The starting design is an 88-residue minibinder that lays one strand and one helix against its target, a RelE/ParE family toxin from a type II toxin-antitoxin system of Verrucomicrobiota.

Target: MIRVLLSERIKKTAGKLPPDVREKASQAIADVGPAFGDPHQHRGLGLRKLARRSYEVRVHLQWRVVFIYDGKTLIAYDVMNHDEVLLWLRGQRK

Starting design: QSIPVEEKSDEEIEKISFEDFKAALKDPKGKKKLKKFLKKNGGLLVRSGEFSVRIRPVNDKGDTEVVFARNGDSNEMAEFIKAFFSSQ

Structure prediction before any mutation:
């Protein structure tokens, strides 16, 4: 079984996204969950490591789905644009 | 105070068809009702043919765990997530 946590944060953000971005984000989560444990599939999905436990998938020119892996559960944390990812990563390092 | 994570077996969890799940989410307050139902009942199993998704709350902050069948169709999983995010 494939275990994914949908954070309250991503659920709130998804309701505010343009419909096409929301659809692509939904597809990305569905594709990444089964493939997360197999690094050979990561490039085909556009899955990129951002930090020790953080990953992203580009779902639109400006939008990314951010994931956190805590060693057991893949957390779909939020949907962010490029600048938000950078700002978020700075907060994670400090 | 956080609610402890507790996992029920598929036999013990309330079951609903994917069509009924989508219909329930069309209610303007459907997301709120779903959250309240999951908190009270500890989970929900959504089925459509061979596809199944188990949903359960993991804390009282609204985080929701979704568990898909390992052999589930990626398109069906995406439709489920889209329906979950797109409720009006």
């Amino acid at each position: 079984m494939i275990r994914v946590l949908l954070s309250e944060r991503i659920k709130k953000t998804a309701g505010k996204l343009p419909p096409d971005v929301r659809e692509k984000a939904s597809q990305a989560i569905a594709d990444v969950g089964p493939a997360f444990g197999d690094p050979h599939q990561h490039r085909g999905l556009g899955l990129r490591k951002l930090a020790r436990r953080s990953y992203e998938v580009r779902v639109h020119l400006q939008w990314r789905v951010v994931f956190i892996y805590d060693g057991k559960t893949l957390i779909a944390y939020d949907v962010m644009n490029h600048d938000e990812v950078l700002l978020w990563l700075r907060g994670q390092r400090k | 105070q956080s609610i402890p994570v507790e996992e029920k077996s598929d036999e013990e969890i309330e079951k609903i068809s994917f069509e009924d799940f989508k219909a329930a989410l069309k209610d303007p307050k459907g997301k709120k009702k779903l959250k309240k139902f999951l908190k009270k009942n500890g989970g929900l199993l959504v089925r459509s043919g061979e596809f199944s998704v188990r949903i359960r709350p993991v804390n009282d902050k609204g985080d929701t765990e979704v568990v898909f069948a390992r052999n589930g169709d990626s398109n069906e999983m995406a439709e489920f997530i889209k329906a979950f995010f797109s409720s009006q």

The binder's fourth strand pairs with the target strand running from Ile2 to Leu6, while its third helix rests on the neighbouring target helices. All structures and binding effects here are computed, not measured, and may be mistaken.

Each mutant is made from and compared with the baseline, the best design so far. Edited residues are the binder's, and the residues they touch are the target's.

What does Ser74→Trp do to a helix position that hydrogen-bonds to target Asp31?

Result: The mutant underperforms badly in silico, with no reliable placement on the target. Tryptophan is probably too bulky here.

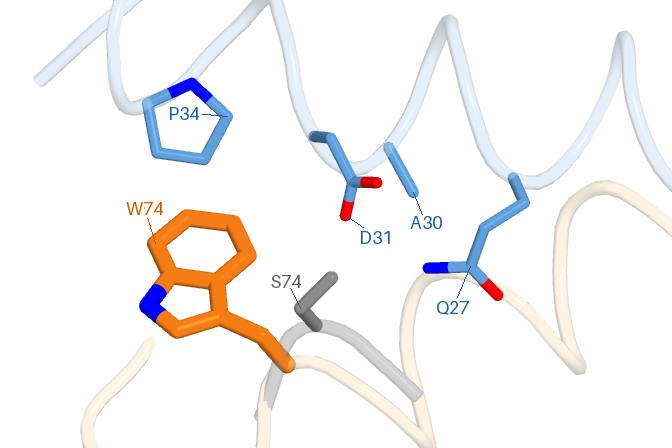
Ser74→Trp near target Gln27, Ala30, Asp31 and Pro34, with the old side chain gray, the new one orange and target residues blue. Only one of the repeated predictions is pictured each time, with dashes for its possible hydrogen bonds; the text counts only contacts that most of the models share.

Binder Phe68 pairs backbones with target Ile2 and also leans against it. How does Phe68→Val fare?

Result: It is expected to be a weaker binder. Val68 holds neither contact, suggesting that the ring helps pin down this end of the strand.

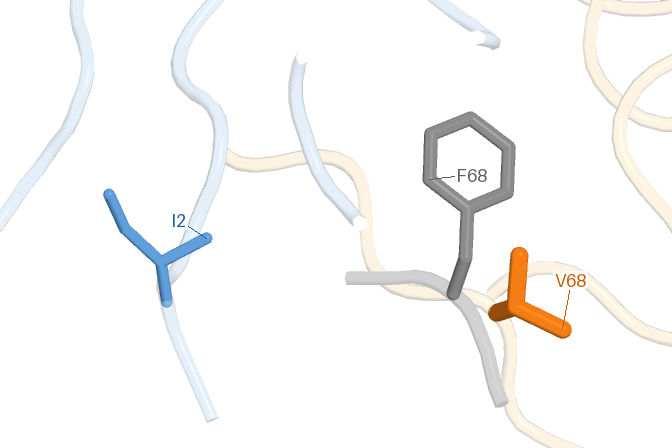
Phe68→Val beside target Ile2.

What follows from Phe85→Ala, where the ring sits among target Leu6, Ile10, Lys11, Ala14, Arg22 and Ile29?

Result: This mutant underperforms in silico. Alanine only grazes Lys11 and Ala14, probably leaving a largely hydrophobic pocket unfilled.

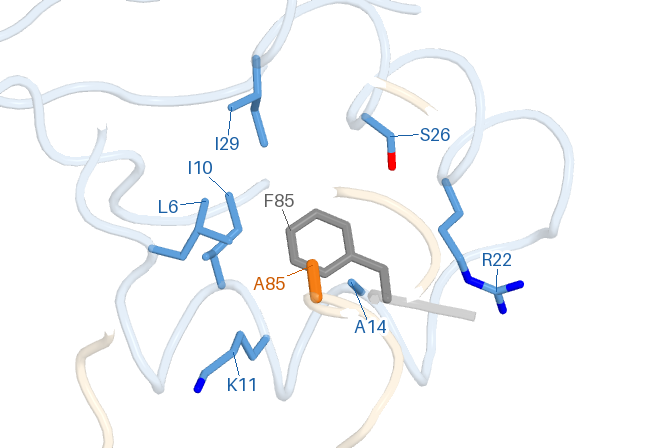
Phe85→Ala among target Leu6, Ile10, Lys11, Ala14, Arg22 and Ile29.

Binder Thr64 pairs with target Leu6 and hydrogen-bonds to Lys11, while binder Lys82 rests against Glu23. What about Thr64→Leu + Lys82→Asp?

Result: The pair outperforms the start in silico and becomes the baseline. Leu64 keeps only the backbone pairing. Asp82, though near negative Glu23, forms a salt bridge with Arg22 and a backbone hydrogen bond to Ser26. The bridge may help, but the two edits cannot be separated.

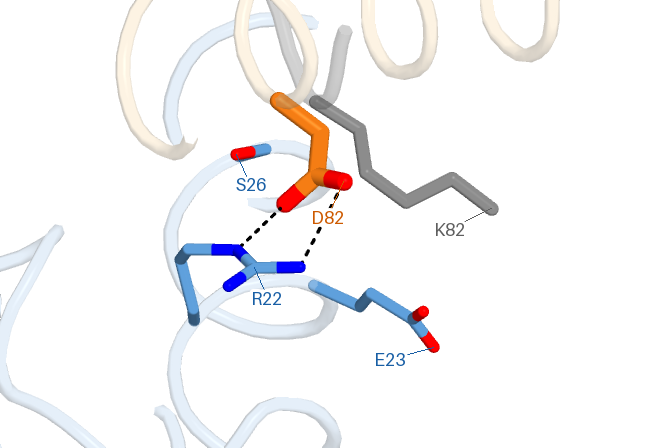
Lys82→Asp with target Arg22, Glu23 and Ser26.

Does Glu7→Asp matter, given this loop residue's salt bridge to target Arg3?

Result: Predicted binding is about the same, and the baseline stays. The shorter acid loses the bridge, which therefore seems to contribute little.

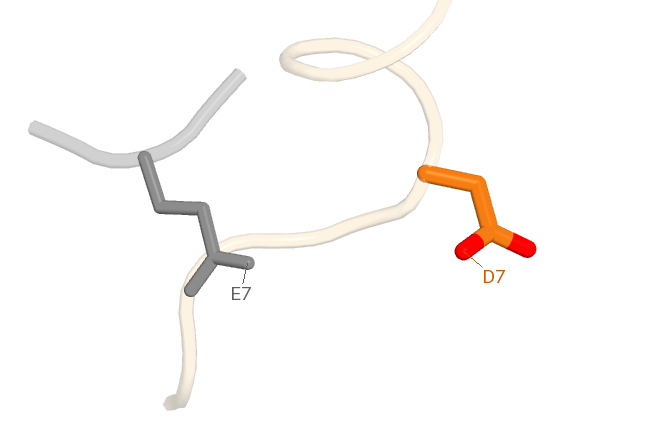
Glu7→Asp, with the old binder laid onto the new pose and no target residue near enough to draw.

Binder Asp82 bridges to target Arg22, and binder Phe85 fills the adjacent pocket. What comes of Asp82→Glu + Phe85→Pro?

Result: A far weaker binder is expected, and no dependable complex emerges. Proline plausibly disrupts the helix and empties the pocket, though the longer acid may contribute.

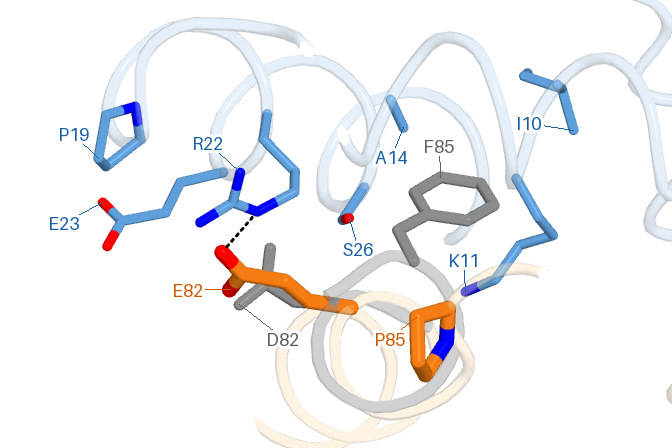
Asp82→Glu + Phe85→Pro near target Ile10, Ala14, Arg22 and Glu23.

In one binder loop, Lys61 brushes target Glu8, while Asp63 touches Leu5 and hydrogen-bonds to the Glu8 backbone. How does Lys61→Ile + Asp63→Ala compare?

Result: It underperforms by a wide margin in silico. Ile61 skims Leu5, and Ala63 still touches it but loses the hydrogen bond, which may have anchored the loop.

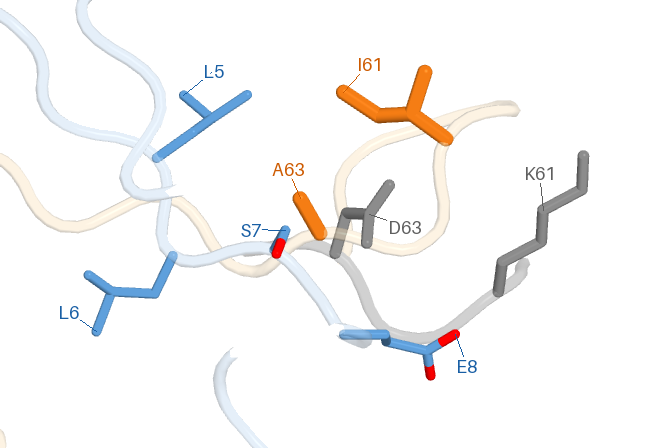
Lys61→Ile + Asp63→Ala along target Leu5 to Glu8.

Binder Ile81 lies against target Ser26, Ile29 and Ala30, one helical turn from the pocket-filling Phe85. What happens with Ile81→Ser + Phe85→Met?

Result: The mutant is expected to be a weaker binder. Met85 still occupies the pocket, but Ser81 reaches only Ser26, so lost hydrophobic packing is a likely cause.

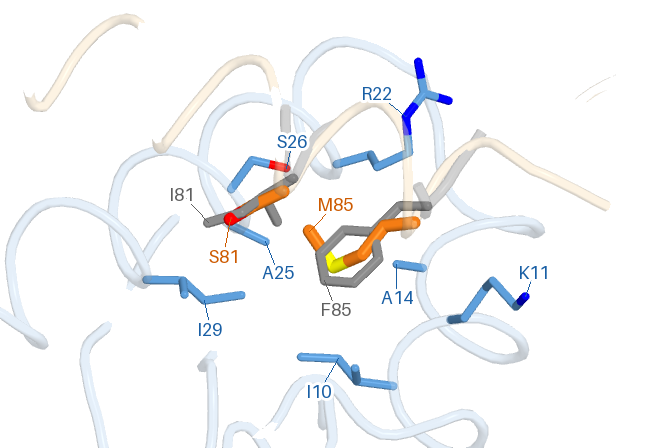
Ile81→Ser + Phe85→Met with target Ile10, Ala14, Arg22, Ser26 and Ile29.

What is the effect of Phe68→Tyr + Asp82→Asn, at the residues pairing with target Ile2 and bridging to Arg22?

Result: In silico it outperforms the baseline, and both edits carry forward. Tyr68 keeps the pairing and presses against Ile2 and Pro34, while binder Arg70 also engages Pro34. Asn82 trades the salt bridge for a hydrogen bond. The added contact around Pro34 may explain the gain.

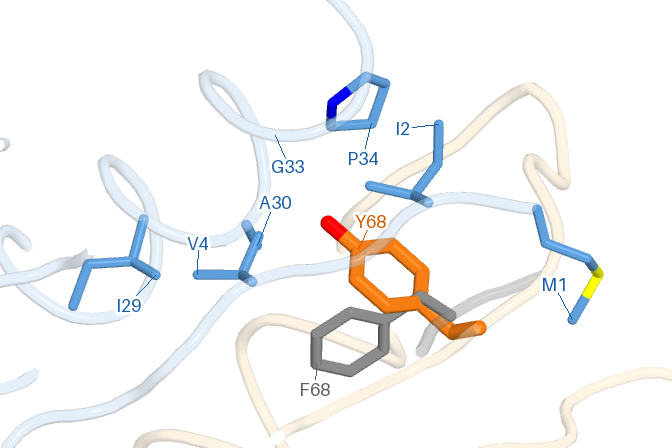
Phe68→Tyr near target Ile2, Ala30, Gly33 and Pro34.

Binder Ala69 touches target Met1, and binder Asn82 hydrogen-bonds to Arg22. Where does Ala69→Leu + Asn82→Lys lead?

Result: This is expected to be a much weaker binder. Lys82 bridges to Glu23, but Leu69 leaves Met1 and binder Arg70 loses its hold on Ile2 and Pro34. Those losses, or a positive charge beside Arg22, could be responsible.

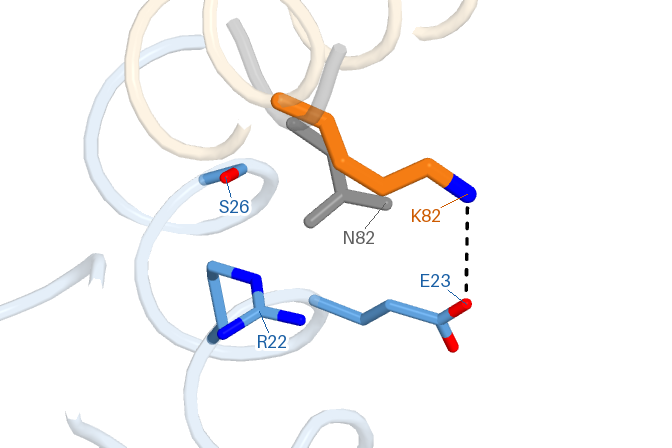
Asn82→Lys with target Arg22, Glu23 and Ser26.

And Lys35→His, at a second-helix position that only just reaches target Glu8?

Result: The mutant ties in silico and is not kept. His35 makes no lasting contact, consistent with a peripheral position.

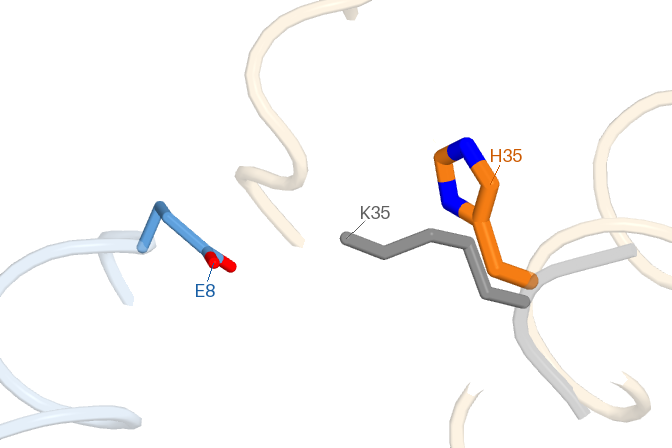
Lys35→His near target Glu8.

Binder Asn82 hydrogen-bonds to target Arg22 and touches Glu23. What does Asn82→Asp do alone?

Result: It is expected to be a stronger binder and becomes the baseline. The salt bridge to Arg22 returns, apparently outweighing repulsion from Glu23. This also points to Tyr68 as the source of the earlier gain.

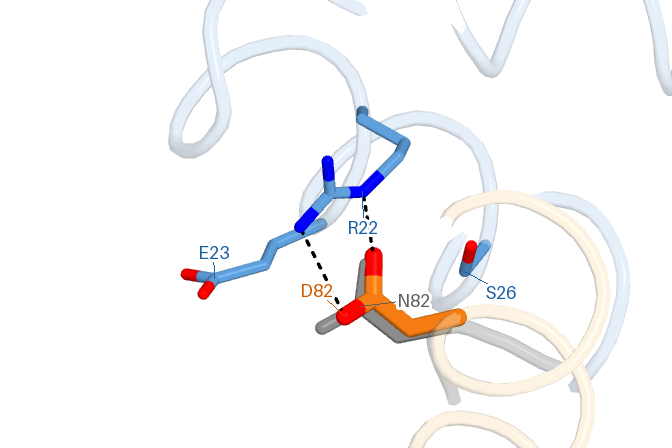
Asn82→Asp with target Arg22, Glu23 and Ser26.

On the binder strand, Glu65 bridges to target Arg3, while Val66 pairs with Val4 and touches Leu6. How does Glu65→Leu + Val66→Leu perform?

Result: Predicted binding holds level, so the baseline stands. Leu65 lies against Arg3 and Leu5, perhaps offsetting the lost bridge, and Leu66 preserves the backbone pairing.

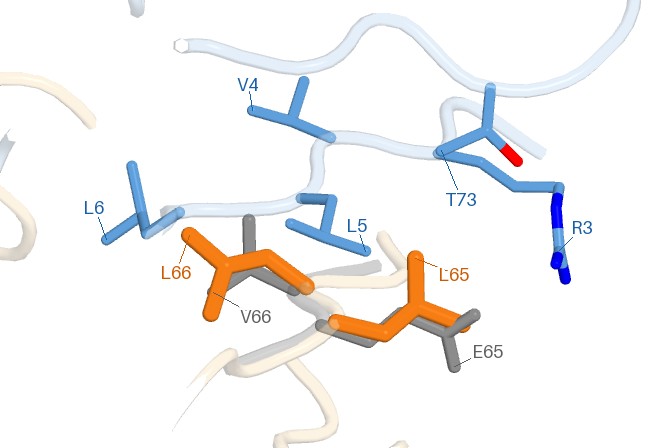
Glu65→Leu + Val66→Leu along target Arg3 to Leu6.

Binder Asp63 bonds to the backbone of target Glu8, and binder Phe85 nestles by Ile10, Ala14 and Ile29. What about Asp63→Leu + Phe85→Tyr?

Result: The pair underperforms severely in silico, without a credible bound arrangement. Leucine's side chain cannot make the loop's hydrogen bond, and tyrosine's hydroxyl may suit the pocket poorly.

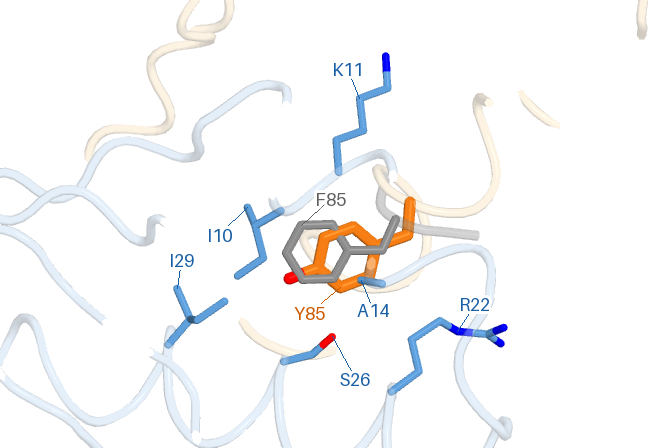
Phe85→Tyr among target Ile10, Lys11, Ala14, Arg22 and Ile29.

What does Asp63→Gln + Met77→Leu bring, changing that same loop residue and a helix residue resting on target Ala30?

Result: A much weaker binder is expected. Leu77 still meets Ala30, but Gln63 retains only Leu5, and binder Tyr68 loses its pairing with Ile2. Losing the bond to Glu8 is again a suspect.

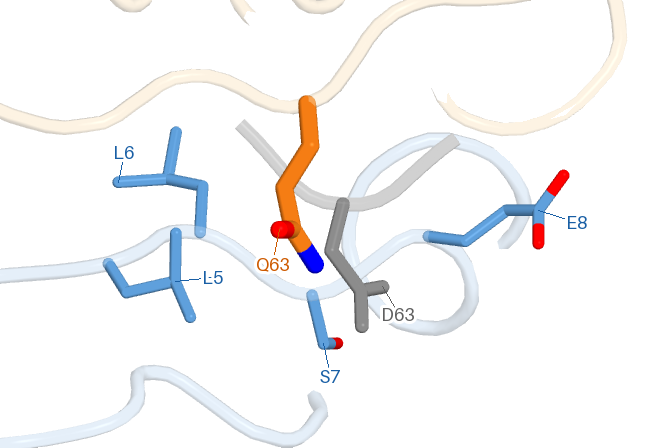
Asp63→Gln along target Leu5 to Glu8.

Binder Ser74 now hydrogen-bonds to target Gln27 and Asp31, and binder Phe84 touches Leu6 and Lys11. How does Ser74→Leu + Phe84→Ile fare?

Result: This mutant outperforms the baseline in silico and replaces it. Leu74 exchanges the hydrogen bonds for contact with Pro34, Ile84 keeps Lys11, and the backbone of binder Gly62 bonds to Lys11. Leucine may fit where tryptophan could not, though either edit could supply the gain.

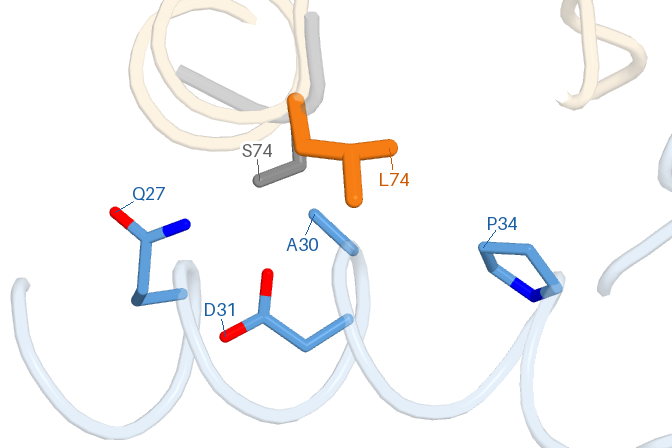
Ser74→Leu near target Gln27, Ala30, Asp31 and Pro34.

Binder Val66 contacts target Val4 and Leu6, and binder Ser86 leans on Arg22. What follows from Val66→Leu + Ser86→Ala?

Result: Little changes in silico, and neither edit is kept. Leu66 retains both contacts while Ala86 only grazes Arg22, suggesting some tolerance at both positions.

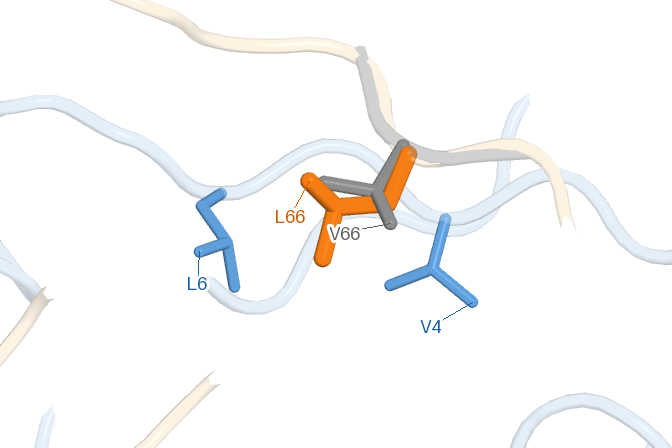
Val66→Leu beside target Val4 and Leu6.

Binder Tyr68 touches target Ile2 and Pro34 and hydrogen-bonds to the Ala30 backbone, while binder Asn75 brushes Gln27. What happens with Tyr68→Val + Asn75→Gln?

Result: It underperforms heavily in silico. Gln75 still brushes Gln27, but Val68 merely skims Met1. Removing the ring is the likelier cause, since valine here already fared poorly alone.

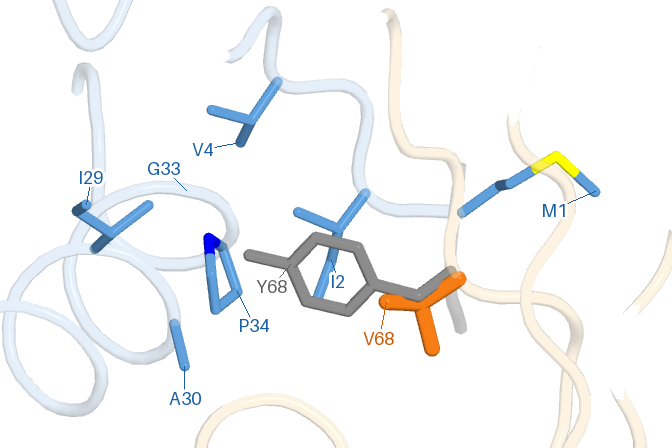
Tyr68→Val near target Met1, Ile2, Ala30 and Pro34.

Binder Arg56 sits near the like charge of target Arg3, and binder Ile81 covers Ser26, Ile29 and Ala30. How does Arg56→Gln + Ile81→Arg compare?

Result: It is expected to be a far weaker binder, with no trustworthy docked structure. Burying a long, charged side chain at position 81 probably outweighs any relief of repulsion.

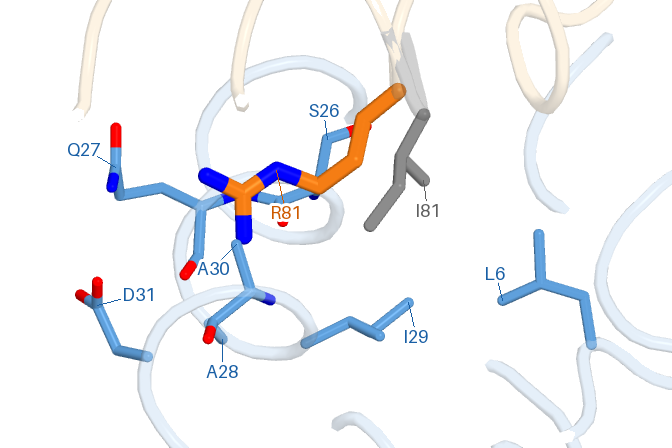
Ile81→Arg near target Ser26, Ile29 and Ala30, with the mutant laid onto the earlier design's pose.

The best design overall carries Thr64→Leu + Phe68→Tyr + Ser74→Leu + Lys82→Asp + Phe84→Ile and is expected to be a far stronger binder than the start.

Final design: QSIPVEEKSDEEIEKISFEDFKAALKDPKGKKKLKKFLKKNGGLLVRSGEFSVRIRPVNDKGDLEVVYARNGDLNEMAEFIDAIFSSQ

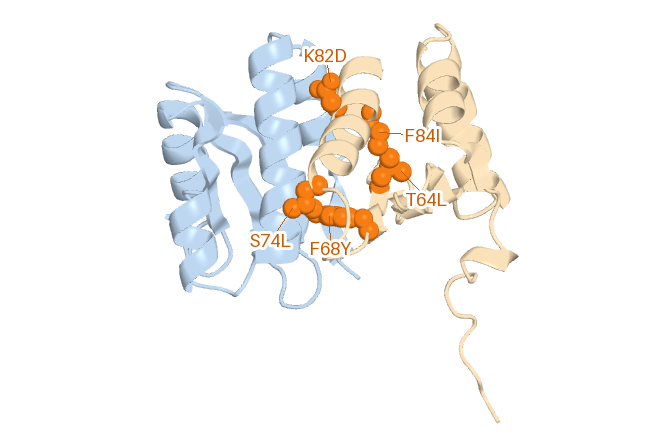
The final complex, with the target pale blue, the binder pale orange and side chains that differ from the start as orange spheres.

Against this target, the predictions favor a binder strand whose positions 64, 66 and 68 pair with target Leu6, Val4 and Ile2. Position 68 does best with an aromatic ring, preferably tyrosine reaching target Pro34. Binder Asp63 appears worth keeping for its bond to the Glu8 backbone, although it is never edited alone.

On the binder helix, they favor hydrophobic Ile81 and Phe85 against the patch around target Ile29, and aspartate at 82 facing target Arg22. Leu74 and Ile84 are favored as a pair, while the individual salt bridges to target Arg3 seem dispensable. The predictions argue against tryptophan at 74, valine at 68 and alanine at 85. Less directly, through combined edits, they also discourage polar or charged residues at 81, lysine at 82 and proline at 85.